A binder for this site on HPr, a phosphocarrier protein from Actinomycetes, faces a problem of mixed chemistry. Two helical stretches present hydrocarbon side chains, which are favorable to bury, while charged and polar groups lie close by and cannot be taken out of water without cost.

The target sequence is: MAERKVSVTSEVGLHARPAATFVQTAAKAPFDVTVAKAGGQPVNAKSILSVLALDVRQGESIVIRADGDGAEELLDQLAQIASAS

The starting binder, a nanobody, is: QVQLVESGGGSVQAGGSLRLSCAASGRTSDIFLYAWFRQAPGKERENVAVIIVENDEPYYAESVKGRFTISRDNAKNTVYLQMNSLKPEDTAVYYCAADDDRRGRGLSGKRADYWGQGTQVTVSS

In silico complex, binder last:
């Protein structure tokens, strides 16, 4: 089980195009990927409806979890997307 | 800057179909996604479908997967929601919504930059 805590630095938070890129990247994984806002319930990171509903704003933190071969590399990619400005 | 106008709502018996349309006008070139939301009496508004403008990639809530289809006609600036196998629990006001690349989200507490006025869908048993 791999986990990554990420501060969201995108000006728009985890919304708009960054959210779409995040979800599309997660969807390529052959294993489950979840994301939660700090202190919140995890949701399916492969669902843009769920990710948008988290309402993650700039400066807030998320926790991304995945389990499977290549999970650490995926979490690296997702962290970069969430922390891009 | 962007206006969204829904149409196609109405009454139908359970098992029936309806097709909703959402005509977008104004400064639509910066819209990166469209969505359909619905609000049933006594419930919170919920997102039921999203379409990403770049590649027309659709996403659905679990409650409507396999029954609803979101699509878009770029030439007409129109988004559709084809609703099949309708159930009484699909009864709601349906709203078209859109997000703008420059904003990312609406004002505090909202999840979309632009909203239509809503169209009523009523499914009777």
């Amino acid at each position: 089980m791999a986990e990554r805590k990420v501060s969201v630095t995108s000006e728009v938070g985890l919304h708009a195009r960054p959210a779409a890129t995040f979800v599309q990247t997660a969807a390529k994984a052959p294993f489950d990927v979840t994301v939660a806002k700090a202190g919140g319930q995890p949701v399916n990171a492969k669902s843009i409806l769920s990710v948008l509903a988290l309402d993650v704003r700039q400066g807030e933190s998320i926790v991304i979890r995945a389990d499977g071969d290549g999970a650490e590399e995926l979490l690296d990619q997702l962290a970069q997307i969430a922390s891009a400005s | 800057q962007v206006q969204l106008v829904e149409s196609g709502g109405g009454s139908v018996q359970a098992g029936g179909s309806l097709r909703l349309s959402c005509a977008a006008s104004g400064r639509t070139s910066d819209i990166f996604l469209y969505a359909w939301f619905r609000q049933a009496p006594g419930k919170e508004r919920e997102n039921v479908a999203v379409i990403i403008v770049e590649n027309d990639e659709p996403y659905y809530a679990e409650s409507v997967k396999g029954r609803f289809t979101i699509s878009r006609d770029n030439a007409k600036n129109t988004v559709y929601l084809q609703m099949n196998s309708l159930k009484p629990e699909d009864t709601a006001v349906y709203y078209c919504a859109a997000d703008d690349d420059r904003r990312g989200r609406g004002l505090s507490g909202k999840r979309a930059d632009y909203w239509g006025q809503g169209t009523q869908v009523t499914v009777s048993s």

Residues are numbered sequentially along each chain, without an antibody numbering scheme. Every structure and outcome here reflects a computed picture of the interface, and none is a laboratory measurement.

At the outset, the binder's N47, V50 and Y59 cover a hydrophobic patch formed by target V23, I48 and L49, and its F32 rests on target A16 and R17. Binder E54 and D101 form salt bridges with R17, binder R105 pairs with target D55, and binder E57 hydrogen-bonds to target Q24. Each trial modifies the running best, initially this design, and is compared with it.

Trial 1, F32→L + R111→F, is expected to reduce affinity sharply. Binder F32, in CDR1, lies against target A16 and R17, while R111, in CDR3, has no steady partner. The variant cannot be placed reliably on the target. Leucine may be a poor substitute for a flat ring, but the new phenylalanine could also be responsible.

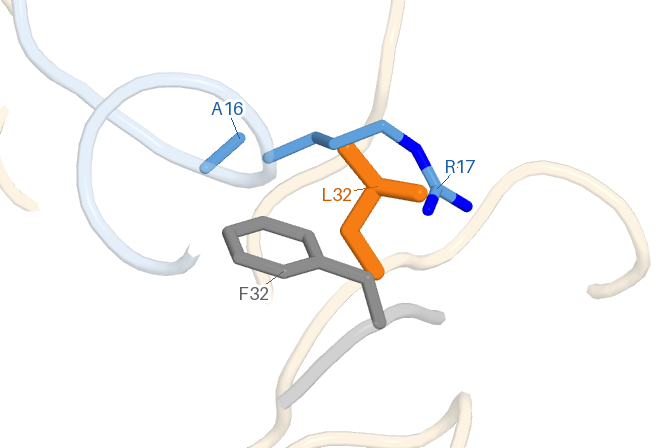
F32→L beside target A16 and R17, with the old side chain gray, the new one orange and target residues blue. In every panel, a dashed line is a polar contact in that particular model; the description keeps to bonds found in a majority of the models.

In trial 2, D101→N + R105→K, predicted affinity decreases. Both CDR3 changes look conservative, yet each removes a salt bridge. The uncharged N101 only grazes target A16 and R17, and K105, though still positive, keeps no steady contact with target D55 or R57. Their separate costs are unknown.

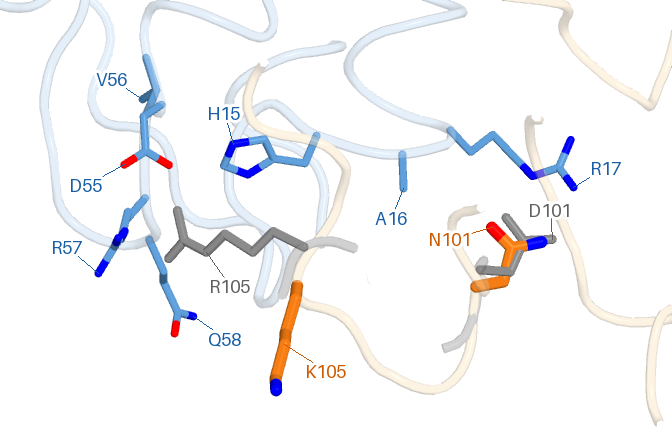
D101→N + R105→K, with target residues including H15, A16, R17, D55 and R57.

Trial 3, E54→P + R111→Q, leaves predicted affinity essentially unchanged. Proline in CDR2 gives up the salt bridge to target R17, and position 111 remains without a steady partner. Binder I52 gains a contact with target Q24, which may offset the loss. The starting design is retained.

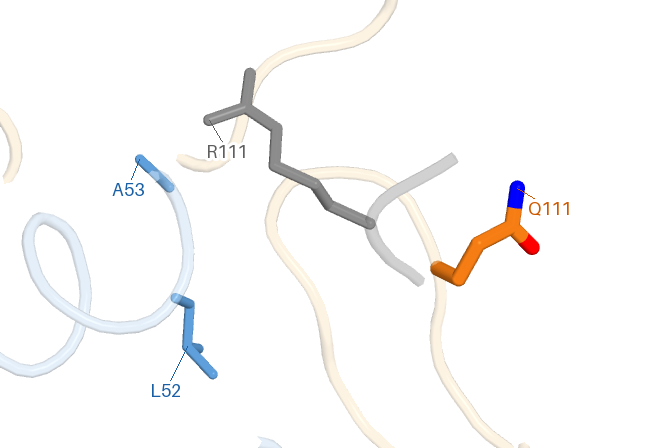
R111→Q, shown with target L52 and A53.

With D101→F alone, in trial 4, predicted affinity decreases greatly. An acid that pairs with target R17 becomes a bulky, uncharged ring, and no dependable binding arrangement emerges. Lost charge, added bulk or both could account for this.

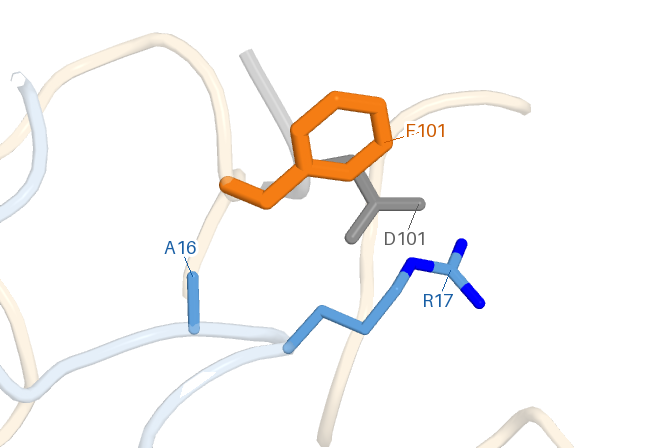
D101→F near target A16 and R17.

Trial 5, L107→I + G109→P, is expected to enhance affinity. Neither CDR3 position has a steady contact beforehand. Afterward I107 meets target L52, matching hydrocarbon with hydrocarbon. P109 has no steady partner, although proline restricts the backbone and might help organize the loop. The credit cannot be divided, and both changes enter the running best.

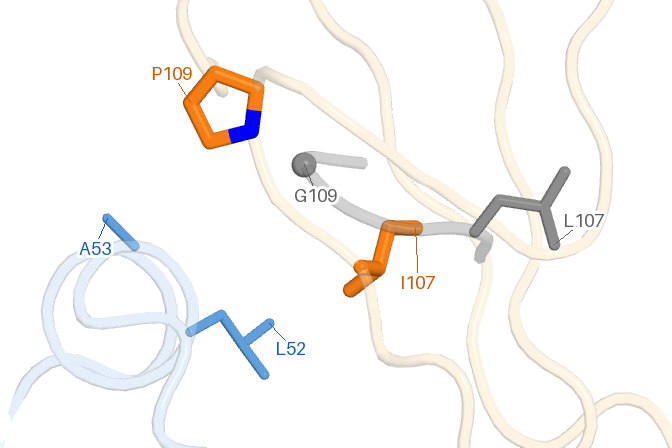
L107→I + G109→P near target L52 and A53, with the old binder superimposed on the new pose.

For Y59→G + P109→L, in trial 6, predicted affinity decreases steeply. The CDR2 tyrosine covers target V23 and I48, whereas glycine merely brushes I48 and L49. L109, like the proline before it, has no steady contact. Uncovering the hydrophobic patch is a likely cost, possibly compounded by a looser CDR3.

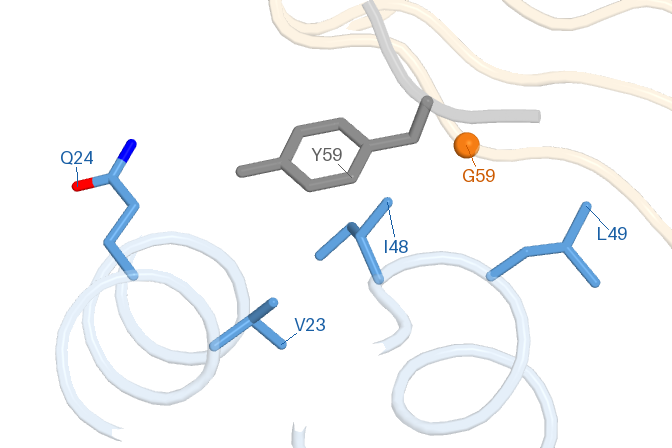
Y59→G beside target V23, Q24, I48 and L49.

Trial 7 makes the single change D101→G, and predicted affinity increases. The salt bridge to target R17 disappears, leaving only light contact with target V12 and A16, so the contacts do not explain the gain. Glycine may relieve crowding or permit a better backbone conformation, which would also fit the poor result with phenylalanine and the loss in the asparagine pair. The charge is evidently dispensable in this background, and G101 joins the running best.

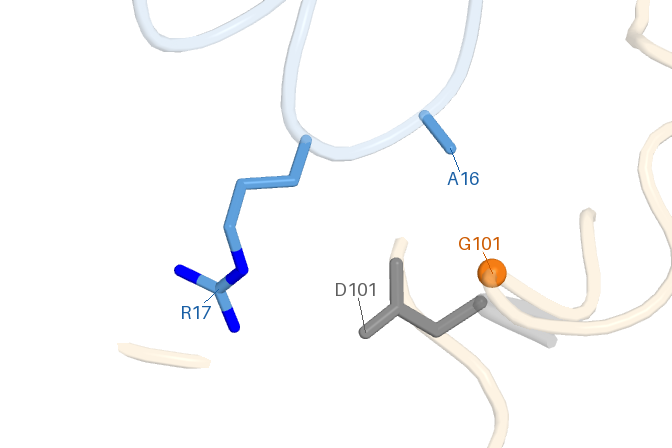
D101→G near target A16 and R17.

A large reduction in affinity is expected from trial 8, F32→A + Y59→M. In the running best, F32 lies across target A16, R17 and A20, and Y59 across V23 and I48. With both rings gone, the binder finds no convincing position. Alanine offers little surface and methionine is narrow and flexible, so either could pack less well.

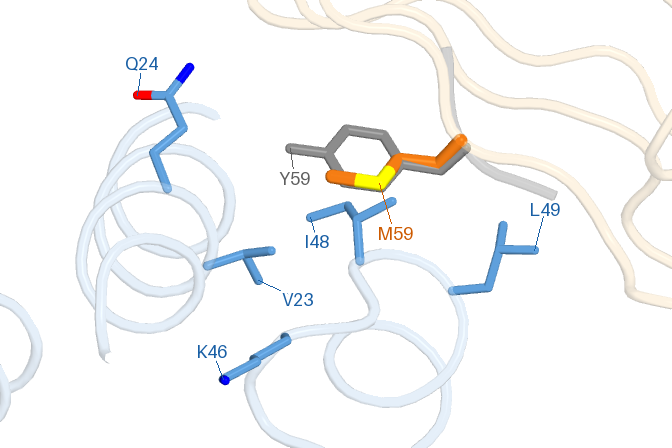
Y59→M with target V23, Q24, K46, I48 and L49.

Trial 9, V50→Q, brings a large decrease in predicted affinity. This CDR2 valine sits against target I48 and L49, and the glutamine variant has no reliable docked structure. A polar amide would probably give up hydrogen bonds to water here with little to replace them.

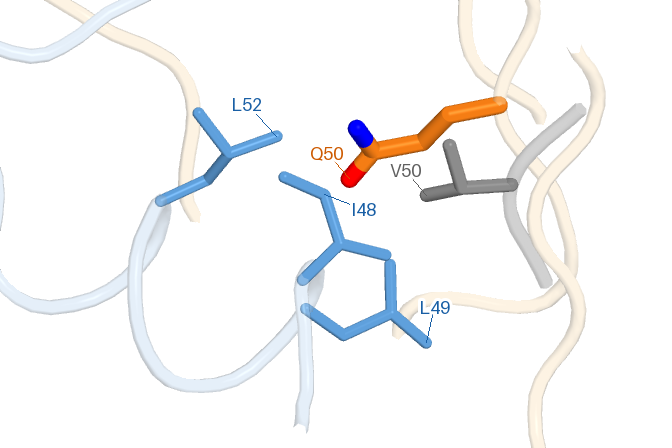
V50→Q beside target I48, L49 and L52.

In trial 10, R105→W + S108→K is expected to reduce affinity markedly. By now binder R105 only skims target R57, and S108 lightly touches target L52 and D55. The variant's placement is uncertain. Lysine might seem a good partner for D55, but both changes enlarge side chains in a loop that may have little spare room.

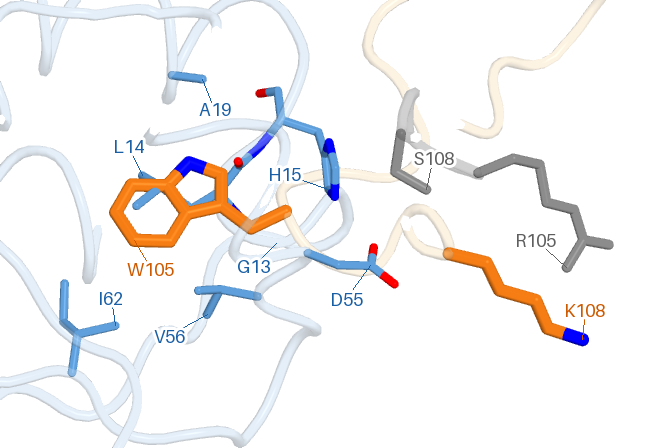
R105→W + S108→K, superimposed on the earlier design's pose, with target residues including G13, L14, H15 and D55.

Trial 11 tests V50→F, and predicted affinity decreases greatly. The valine's fit against target I48 and L49 gives way to a complex that cannot be modelled with confidence. Phenylalanine is hydrophobic, so polarity cannot be the whole story at this position. Both it and glutamine are larger than valine, suggesting a tight space.

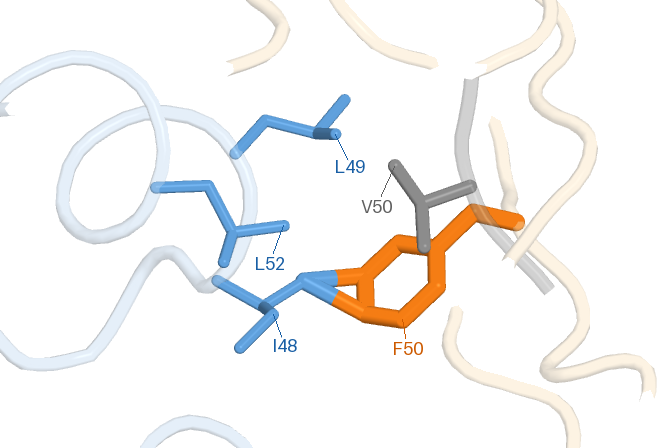
V50→F beside target I48, L49 and L52.

R105→F, in trial 12, is expected to reduce affinity severely. The arginine has only a glancing contact with target R57, yet the variant has no well-defined binding mode. That contact hardly explains the loss. A rigid ring may disturb CDR3, which would also fit the result for the tryptophan pair.

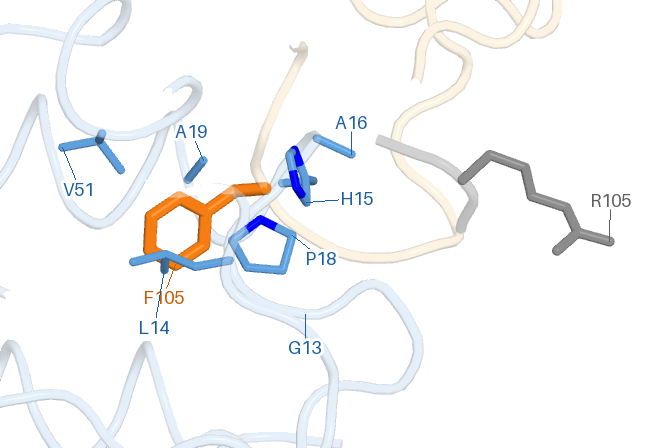
R105→F, superimposed on the earlier design's pose, with target residues including G13, L14, H15 and A16.

Predicted affinity decreases sharply in trial 13, F32→R + S108→P. The running best has F32 on target A16, R17 and A20 and S108 just reaching L52 and D55, but the variant has no trustworthy orientation. Arginine would bring like charge toward R17, and a second proline beside binder P109 could distort the loop.

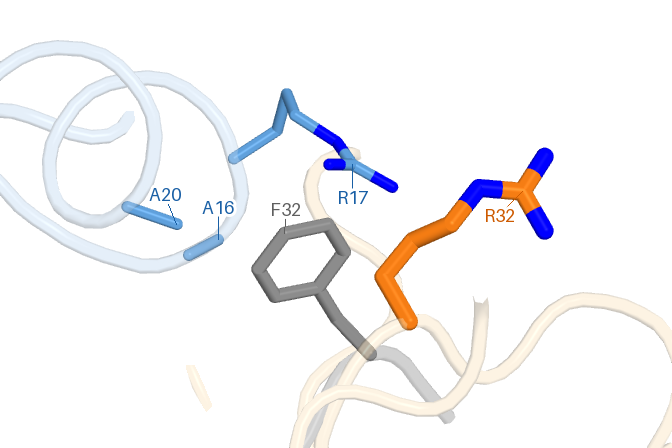
F32→R near target A16, R17 and A20.

Trial 14, E54→R + R111→Y, is expected to reduce affinity greatly. Binder E54 pairs with target R17, and R111, formerly without a partner, now pairs with target D55 despite the nearby positive charge of R57. The changes remove both pairings and could create repulsion at R17, and no reliable complex results. Trial 3 tolerated changes at these positions, but it involved no charge reversal and R111 was not yet engaged.

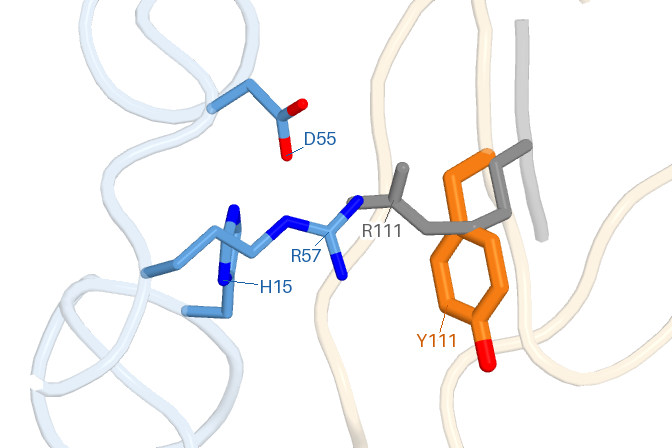
R111→Y with target H15, D55 and R57.

With D99→L, in trial 15, predicted affinity decreases greatly. The CDR3 aspartate only grazes target A16, while leucine packs against it, so the contacts do not account for the result. The aspartate may support the loop's own structure. Closer contact at one residue need not improve the whole interface.

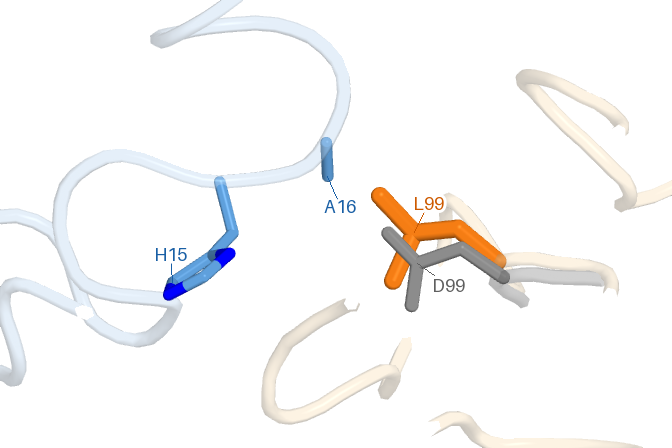
D99→L beside target H15 and A16.

Trial 16, G104→F, produces a steep decrease in predicted affinity. The CDR3 glycine lies lightly against target V12, and the variant cannot be docked convincingly. Although valine is an inviting partner for a ring, this position may need glycine's small size or backbone freedom.

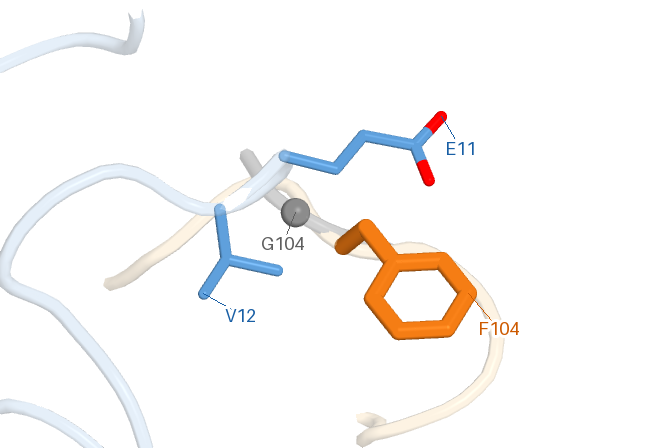
G104→F near target E11 and V12.

In trial 17, E57→K + R105→G, predicted affinity increases. Lysine in CDR2 trades the hydrogen bond with target Q24 for a faint contact. G105 lightly touches target H15 and D55, where the arginine had skimmed R57. Removing positive charge near R57 or freeing the loop may help, and the latter would fit the poor showing of larger replacements at 105. Neither change is isolated, and both enter the running best.

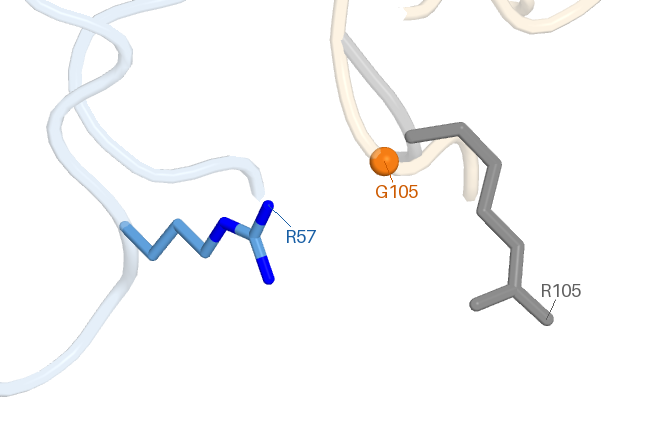
R105→G, shown with target R57.

Trial 18, Y59→I + G106→S, is expected to reduce affinity substantially. Binder Y59 rests on target I48 and G106 just reaches target H15, while the variant's position is unresolved. Isoleucine may not reproduce the ring's reach, or serine may restrict a turn in CDR3.

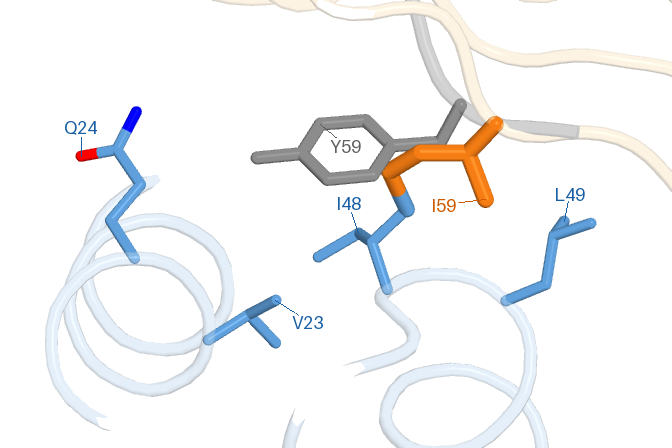
Y59→I beside target V23, Q24, I48 and L49.

For S108→R + R111→L, in trial 19, predicted affinity decreases sharply. Binder S108 now sits against target D55, while R111 forms a salt bridge with D55 and lies along target R57. The variant yields no credible complex. An arginine at 108 apparently cannot stand in for the one at 111, and it may itself crowd the loop.

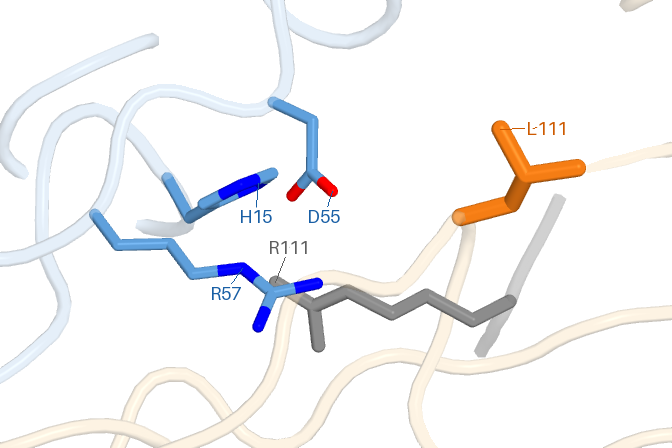
R111→L, superimposed on the earlier design's pose, with target H15, D55 and R57.

The best design overall comes from trial 17 and carries E57→K + D101→G + R105→G + L107→I + G109→P. Its interface is modelled with confidence, and its predicted affinity is far above that of the starting nanobody.

Its sequence is: QVQLVESGGGSVQAGGSLRLSCAASGRTSDIFLYAWFRQAPGKERENVAVIIVENDKPYYAESVKGRFTISRDNAKNTVYLQMNSLKPEDTAVYYCAADDGRRGGGISPKRADYWGQGTQVTVSS

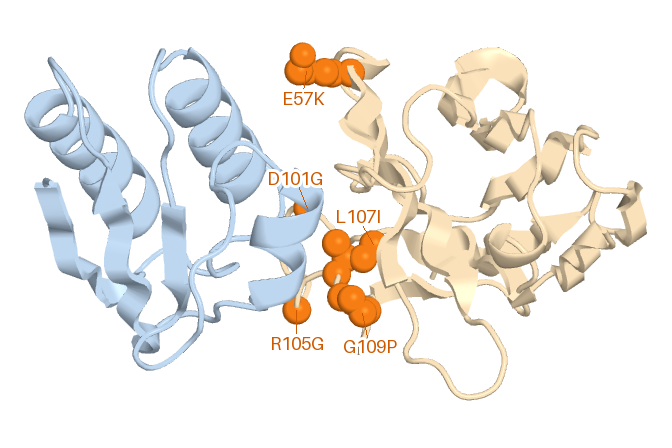
The final complex, with the target pale blue, the binder pale orange and side chains that differ from the start as orange spheres.

Against this target, the predictions favor close-fitting cover for the hydrophobic helical surface. Binder V50 meets target I48 and L49, flanked by Y59 on I48 and framework N47 on L49, while F32 spans target A16, R17 and A20. The case for a compact hydrophobic residue at 50 is direct. The case for aromatic rings at 32 and 59 is consistent but rests on paired changes.

In CDR3, the favored arrangement puts I107 on target L52, with a backbone hydrogen bond to H15, alongside a small S108 on D55 and P109 on A53. Charge is best kept where it has a partner, with binder E54 facing target R17 and binder R111 facing D55, although not every salt bridge is needed. The predictions favor glycine at 101 and 104 and, less certainly, at 105 and 106. They argue against rings at 101, 104 and 105, larger side chains at 50, leucine in place of D99 and, tentatively, positive charge opposite target R17.